# Substitutions in a minibinder against a VapC45 PIN-like protein

The target was a VapC45 PIN-like domain-containing protein from Actinomycetes: MKLLLDENVPLPMARIVRLLLKHHVIEHVAELSGWAGTKDVELYTRAAADGFQIVVTNDTKQLSRPLEVAAIAESGLHRIEYRQNHKHGGLVGLGAAIATVCAGLPHTLTELDRAESQRLVSLNAVDPSQQNRLRIVDPASVPPKFWPVGSRK

The starting design was a 74-residue minibinder: GSSDREEAFFELAAELVEAIVEARENGDIDGSYEDLERAVQDLFDRYARNVDDEDEREMFQLLVDALLEVFRFQ

Co-folded model of the target and the binder:
């Protein structure tokens, strides 16, 4: 699959993601000429037009913004989010985010390879229990608050 | 500055991930988990020499544990 890491994902994370997902194409917005500064609404439209299938972000507030939710829904792209744990801050928070991505991302891609339609994925923060590493949602069945009616593509 | 510490942490994390991925591809994880764990421990020890914050060491150990779980069961 072809994944886009948005500007909120630290650029060095792209190296780690490429090591985890050697059979997938990984691009970061900062690596793509003319993509820097693309607003979230435009990002999903543009990513779909360029053949991306997945957007990865650490902006957990996108789904609280109606225009961004509509753009995500219309794009048909899978969306994977992770969060940086602010409890520890600094390198500890960064390490927790890296651990979260490493623990959840390979399994997520296995599940997305089998998905017949758009999925919204949240990678749970690092936890000793493996069964809590990710949450996968079919937005047609369990829509976020602002998810458009009949927006399945 | 502080960004130098973040870059060094990313480099250590990437080295760890690369070592685990290569051990898996070579079959070393299936036959010798102890050798993988030792290589990972050596990387952690190098990182720990430069870090005196117990929370940072704990979070790196969680990264190690999570990666070993991911690659052991694939």
């Amino acid at each position: 699959m072809k994944l886009l890491l948005d500007e909120n994902v630290p650029l060095p994370m792209a190296r780690i993601v490429r090591l985890l997902l050697k059979h997938h194409v990984i691009e970061h917005v900062a690596e793509l000429s003319g993509w820097a500064g693309t607003k979230d609404v435009e990002l999903y439209t543009r990513a779909a037009a360029d053949g991306f299938q997945i957007v990865v972000t650490n902006d957990t507030k996108q789904l609280s913004r109606p225009l961004e939710v509509a753009a995500i829904a219309e794009s048909g792209l899978h969306r994977i989010e992770y969060r940086q744990n602010h409890k520890h801050g600094g390198l500890v928070g960064l390490g927790a985010a890296i651990a979260t991505v490493c623990a959840g991302l390979p399994h997520t891609l296995t599940e997305l390879d089998r998905a017949e339609s758009q999925r919204l994925v949240s990678l749970n923060a690092v936890d000793p229990s493996q069964q809590n590493r990710l949450r996968i949602v079919d937005p047609a069945s369990v829509p976020p608050k602002f998810w458009p009616v009949g927006s399945r593509k | 500055g502080s960004s130098d510490r973040e870059e060094a942490f990313f480099e250590l994390a990437a080295e760890l991930v690369e070592a685990i991925v290569e051990a898996r591809e070579n079959g070393d994880i299936d036959g010798s988990y102890e050798d993988l764990e030792r290589a990972v421990q050596d990387l952690f020890d190098r990182y720990a020499r430069n870090v005196d914050d117990e929370d940072e060491r704990e979070m790196f150990q969680l990264l190690v544990d999570a990666l070993l779980e991911v690659f052991r069961f694939q």

The site was a largely hydrophobic, helical surface. One stretch of the target contributed P10, P12, M13, I16, L19 and L20, along with the charged R15 and K22. Another contributed L91, V92, L94, G95, I98, C102 and A103, with R133 off to one side. The binder met this surface with helices 1 and 3.

All structures and binding outcomes here were predicted computationally, and none was measured. Each variant was compared with the parent, the best design up to that point.

## E6N, E56D and E69S

The first variant changed E to N at position 6, E to D at position 56 and E to S at position 69. It ranked worse, and the model could not place it confidently. In the parent, binder E6 in helix 1 lay against target L94, while E56 and E69 in helix 3 contacted target L91 and formed a salt bridge with target R133, respectively. Shorter side chains may have weakened these contacts, but their effects could not be separated.

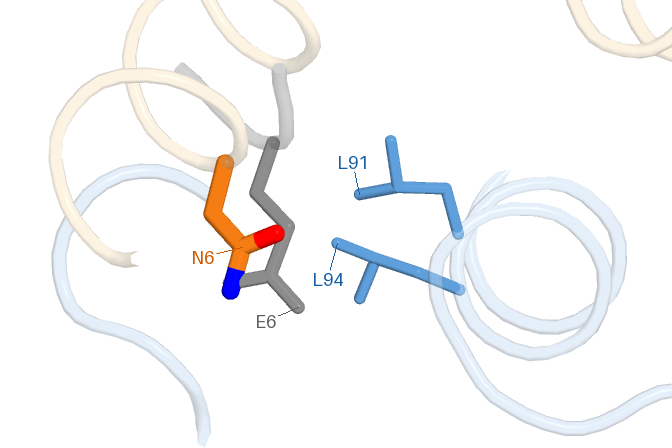
E to N at binder position 6 near target L91 and L94, with the old side chain gray, the new one orange and target residues blue. Throughout, dashed lines are the polar contacts of just the one model drawn; the text goes by what most predictions agree on, which may be fewer bonds.

## R5P, V17N and E25R

Three substitutions in helix 1, R to P at position 5, V to N at position 17 and E to R at position 25, were predicted to be severely damaging. No reliable complex emerged. Binder R5 had only grazed target L91, but proline can disrupt a helix. Asparagine put a polar group where V17 had covered target L19, and arginine reversed the charge that had paired with target K22. Any of these could have contributed.

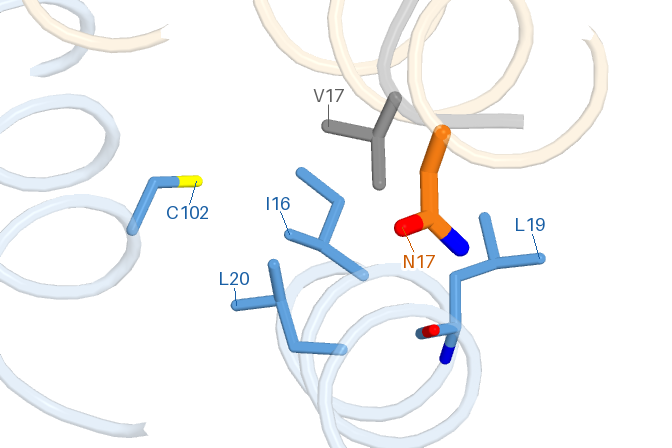
V to N at position 17, overlaid on the parent's pose, with target I16, L19, L20 and C102.

## E56I

On its own, E to I at position 56 was predicted to be neutral, and the parent was kept. Both side chains rested on target L91, suggesting that this contact needed no charge. Elsewhere, binder A66 gained target A99 and binder F71 lost target L20.

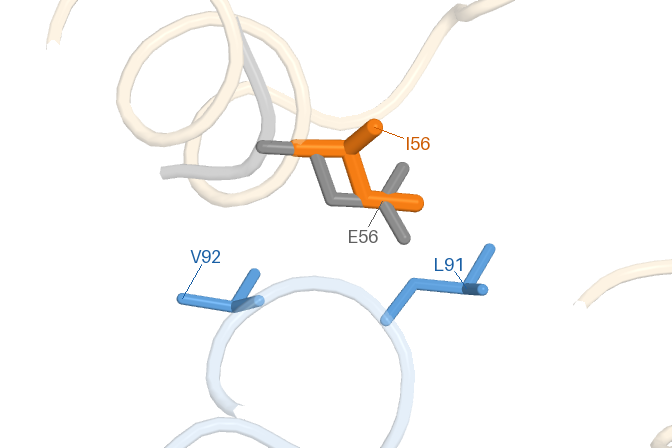
E to I at position 56, with target L91 and V92.

## S2Y, L43R and M59A

With S to Y at position 2, L to R at position 43 and M to A at position 59, the design ranked better and became the parent.

In the binder's N-terminal loop, S2 had made no steady contact, whereas tyrosine reached target P10 and P12. Aromatic rings often pack well against proline. In helix 3, M59 had contacted target V92, and the smaller alanine met both L91 and V92, perhaps letting the helix settle closer. Binder L62, E69 and V70 also gained target V92, P128 and V126, respectively. Position 43, in helix 2, made no steady target contact with either residue. No single substitution could be credited.

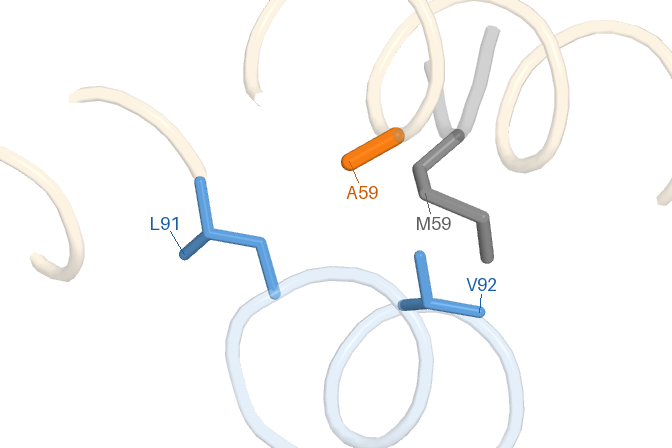
M to A at position 59, with the old binder overlaid on the new pose, beside target L91 and V92.

## A14Q and E69S

Changing A to Q at position 14 and E to S at position 69 made the design less likely to bind, by the model. Glutamine in helix 1 still lay against target R15, but the salt bridge from binder E18 to that arginine disappeared, possibly through crowding. Binder E69 had packed against target P128, whereas the short serine only brushed P128 and R133. The parent stayed.

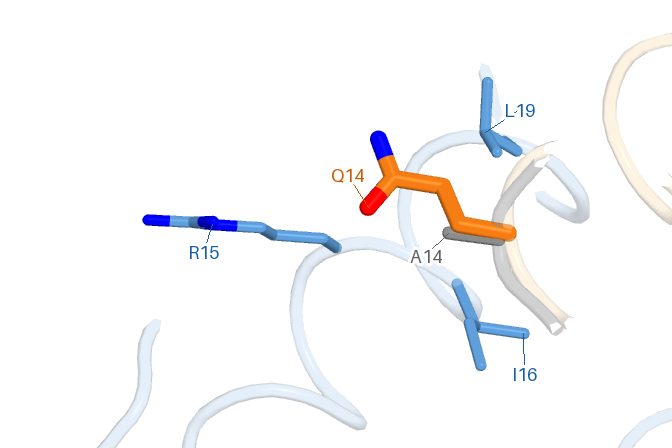
A to Q at position 14, with target R15, I16 and L19.

## E6L and F71L

The pairing of E to L at position 6 with F to L at position 71 ranked far lower, without a dependable pose. In this parent, binder E6 only skimmed target L91 and L94, while F71, near the end of helix 3, spanned target L20 and C102. Leucine is hydrophobic but may have lacked the ring's reach. A contribution from position 6 could not be excluded.

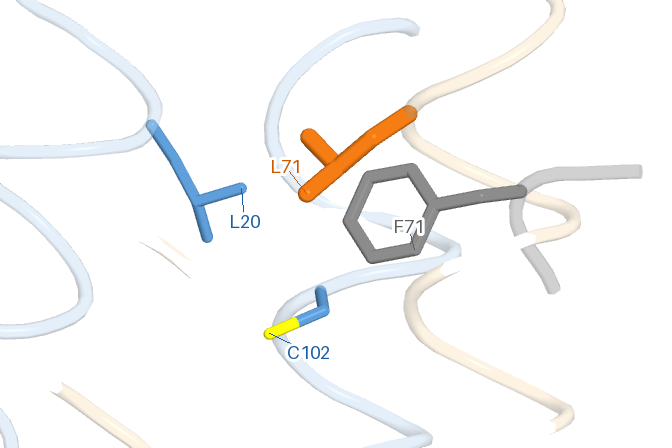
F to L at position 71, with target L20 and C102.

## L63E

A single substitution, L to E at position 63, was predicted to be strongly deleterious, leaving the binder's placement uncertain. The leucine, in the middle of helix 3, had packed against target G95 and I98. Glycine leaves room for a neighboring helix to approach closely, and a carboxylate there would probably be stripped of water with no positive partner to compensate.

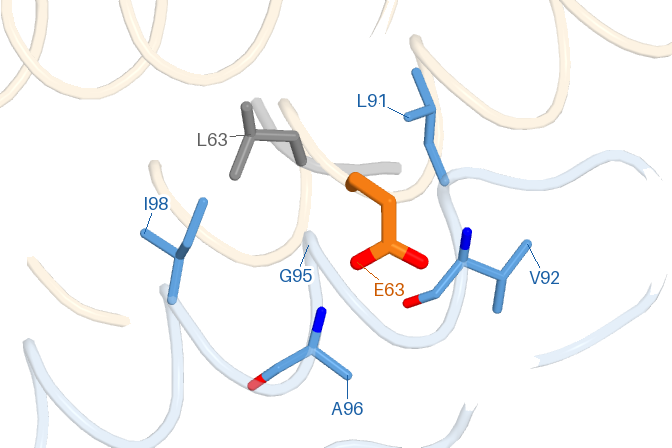
L to E at position 63, with target L91, V92, G95, A96 and I98.

## Y2W and A13W

Next came Y to W at position 2 and A to W at position 13, which together ranked worse. Binder W2 kept target P10 and P12 and added L94, while W13 in helix 1 contacted target I98 as alanine had.

The surrounding packing shifted. Binder F60 gained target L91 and V92, and binder L63 gained A96. However, binder F9, A59 and L62 lost target I98, L91 and V92, respectively. The extra bulk may have displaced well-fitted side chains, so new contacts did not amount to a better predicted fit.

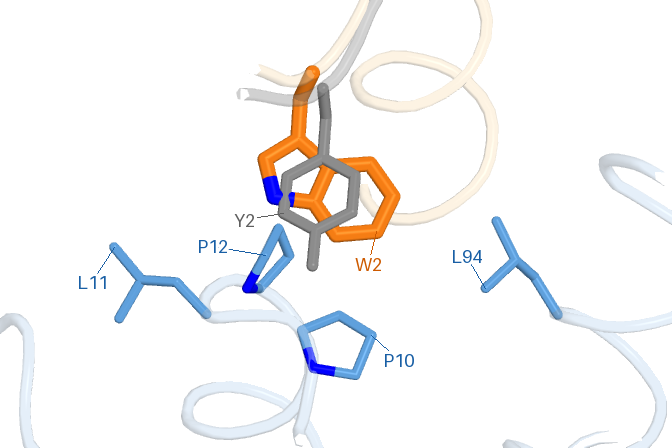
Y to W at position 2, with target P10, L11, P12 and L94.

## L62F

The model tolerated L to F at position 62, ranking it level with the parent, which was retained. This helix 3 residue exchanged target V92 for A96, and binder F71 lost target L20. The position apparently had room for either hydrophobic side chain.

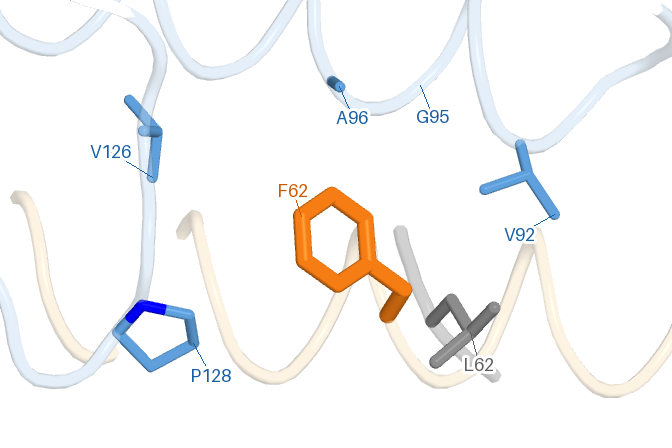
L to F at position 62, with target V92, G95, A96, V126 and P128.

## A59V and E69Q

A variant carrying A to V at position 59 and E to Q at position 69 was much less likely to bind, by the model, and had no convincing pose. Binder A59 had sat against target L91 and V92. Size alone was a poor explanation, since the starting design accommodated methionine there, but valine branches close to the backbone and may have fitted the helix badly. Glutamine also removed the charge from the binder residue lying against target P128.

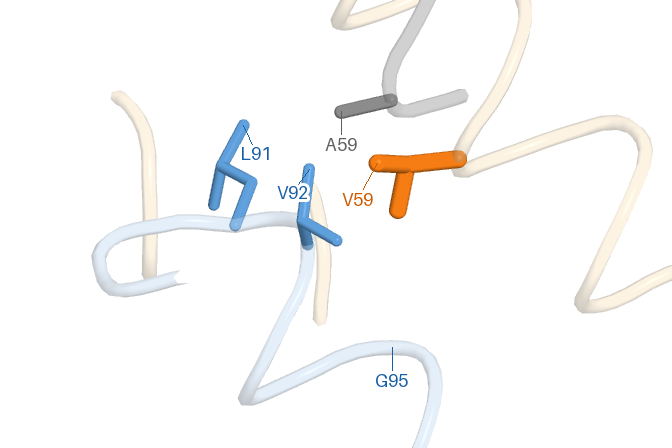
A to V at position 59, with target L91, V92 and G95.

## F71L and Q74N

Combining F to L at position 71 with Q to N at position 74 ranked far worse. Binder L71 made no steady target contact, where phenylalanine had reached target L20 and C102. The terminal residue also lost its light touch on C102. Binder L62, E69 and V70 lost target V92, P128 and V126, suggesting that helix 3 had loosened. Both variants with leucine at position 71 thus fared very poorly, though neither tested it alone.

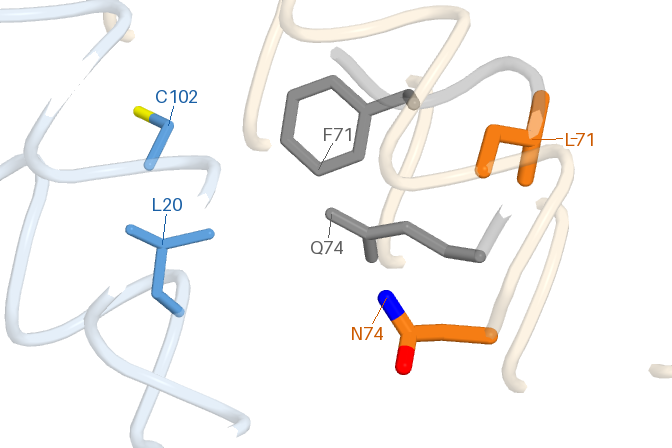
F to L at position 71 and Q to N at position 74, with target L20 and C102.

## E18K and E56D

Together, E to K at position 18 and E to D at position 56 were predicted to be beneficial, and both were carried forward. Lysine in helix 1 kept the contact with target L19 but gave up the salt bridge to target R15, which binder E11 took over. Aspartate still met target L91. Binder L67 gained target A99, and binder Q74 formed a hydrogen bond to the backbone of target A103.

Placing lysine near arginine would normally be unfavorable, so the gain may have come from these indirect adjustments. D56 had also appeared in the lower-ranking first variant, a reminder that a combination says little about each member.

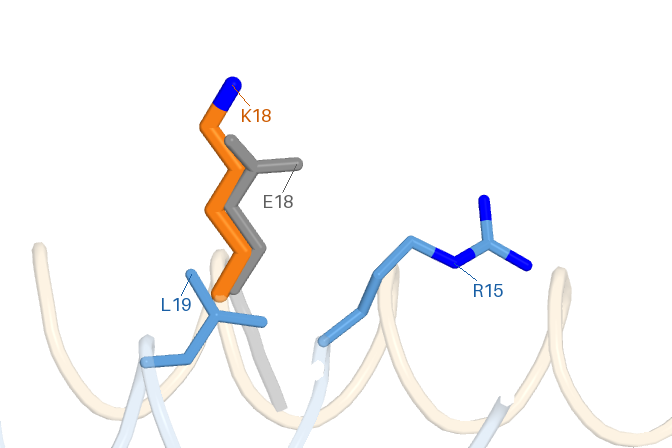
E to K at position 18, with target R15 and L19.

## F60Y

Introducing F to Y at position 60, in helix 3, ranked higher and gave a new parent. Phenylalanine had made no steady target contact, and tyrosine only grazed target L91. The salt bridge between binder E11 and target R15 was lost. The added hydroxyl may have suited a partly exposed position, but the contacts did not explain the gain.

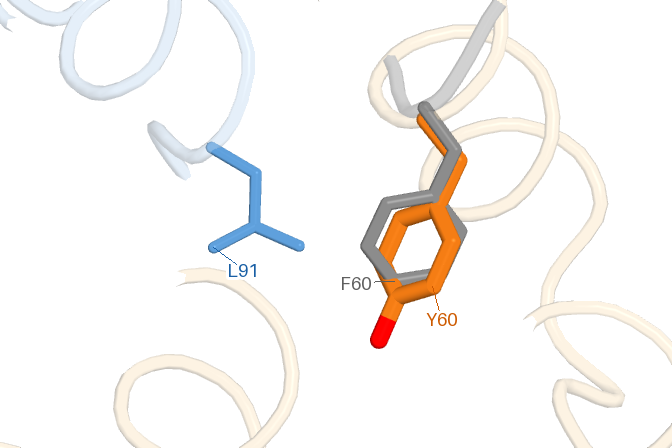
F to Y at position 60, with target L91.

## I20L, V70I and F73S

The combination of I to L at position 20, V to I at position 70 and F to S at position 73 left the ranking about unchanged, and the parent stood. Position 20 in helix 1 remained without steady target contact. In helix 3, binder I70 kept target C102, A103 and V126 and added A99. Binder F73 had packed against target Q130 and made a backbone hydrogen bond to it, whereas serine merely brushed target R133. Binder V17 gained target I16, while F71 lost target L20 and C102. Gains and losses may have offset each other.

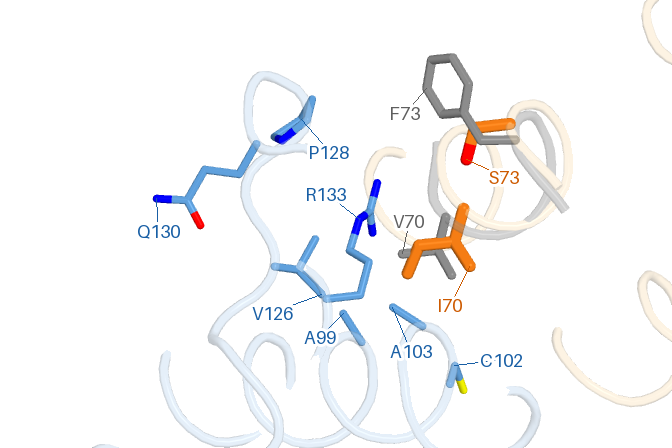
V to I at position 70 and F to S at position 73, with target A99, C102, A103, V126, P128, Q130 and R133.

## F10S and D56E

Substituting F to S at position 10 and D to E at position 56 was predicted to be highly damaging. Binder F10 in helix 1 had joined both stretches of the site, contacting target P10, P12, M13, I16, L94 and I98. Serine retained only P12. Helix 1 picked up contacts with target P12 and I16, but binder F9 and L63 lost target I98, and A59 lost V92. Position 56 still met target L91, and glutamate had served there in earlier parents, so the missing ring was the likelier cause.

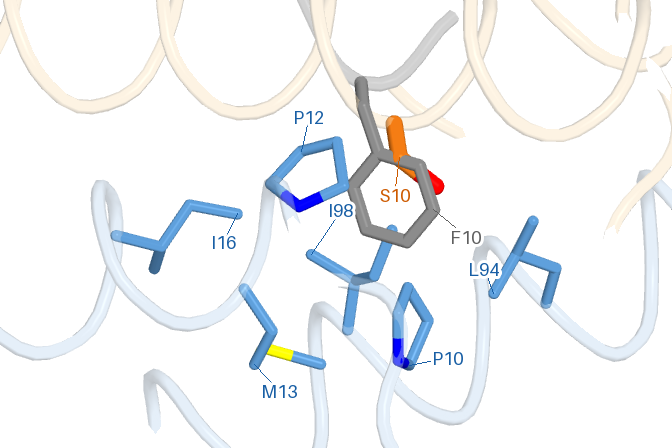
F to S at position 10, with target P10, P12, M13, I16, L94 and I98.

## A59W, V70M and F71W

Helix 3 then received A to W at position 59, V to M at position 70 and F to W at position 71. This variant ranked far lower and could not be positioned with confidence. The original residues had fitted against target L91 and V92, against C102, A103 and V126, and against L20 and C102, respectively. Enlarging all three may have prevented the helix from seating.

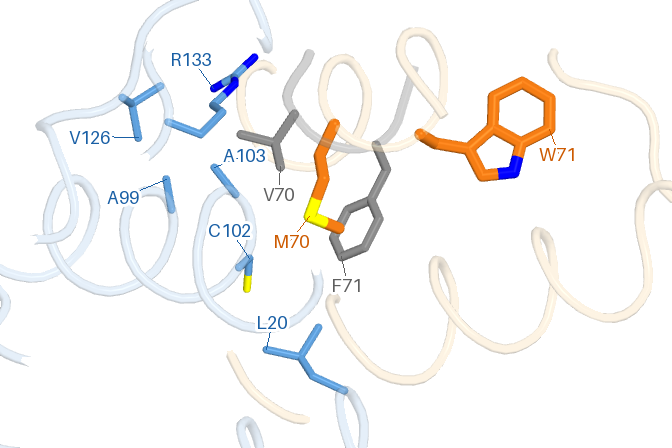
V to M at position 70 and F to W at position 71, overlaid on the parent's pose, with target L20, A99, C102, A103, V126 and R133.

## The final design and what the target favors

The best design overall was the variant that introduced Y60, with this sequence: GYSDREEAFFELAAELVKAIVEARENGDIDGSYEDLERAVQDRFDRYARNVDDEDDREAYQLLVDALLEVFRFQ

It carried Y2, K18, R43, D56, A59 and Y60, ranked far better than the start, and had a confidently predicted interface.

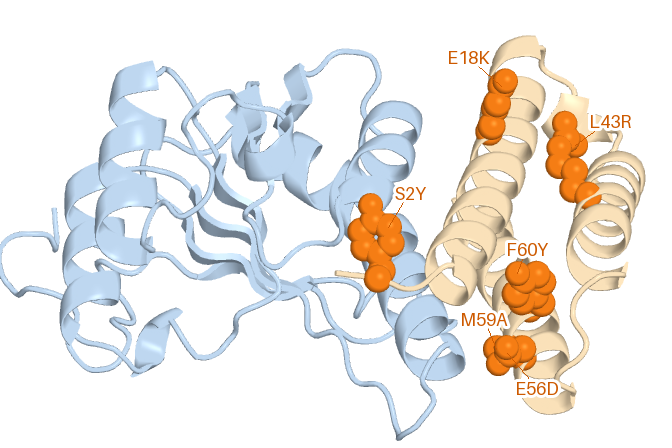
The final complex, with the target pale blue, the binder pale orange and side chains that differ from the start as orange spheres.

The predictions favored a hydrophobic center built from binder helices 1 and 3. Binder F10 lay between target P12, I16, L94 and I98, while F9 and L63 covered target G95 and I98. Binder V17 met target L19, V70 met C102 and A103, and F71 reached L20 and C102. The evidence for a nonpolar side chain was most direct at position 63, and the case for phenylalanine at 10 and 71 rested on combined substitutions.

Around this center, the model favored designs with tyrosine at 2, beside target P12, alanine at 59, against target L91 and V92, and tyrosine at 60. Positions 56 and 62 tolerated some variety. At the rim, binder E15 and E25 paired with target R15 and K22, although the acidic partner of R15 varied between designs.

The predictions argued against a charge at binder position 63 and, less directly, against small polar residues at 10 or 17, leucine at 71, and bulky or branched replacements for the alanines at 13 and 59.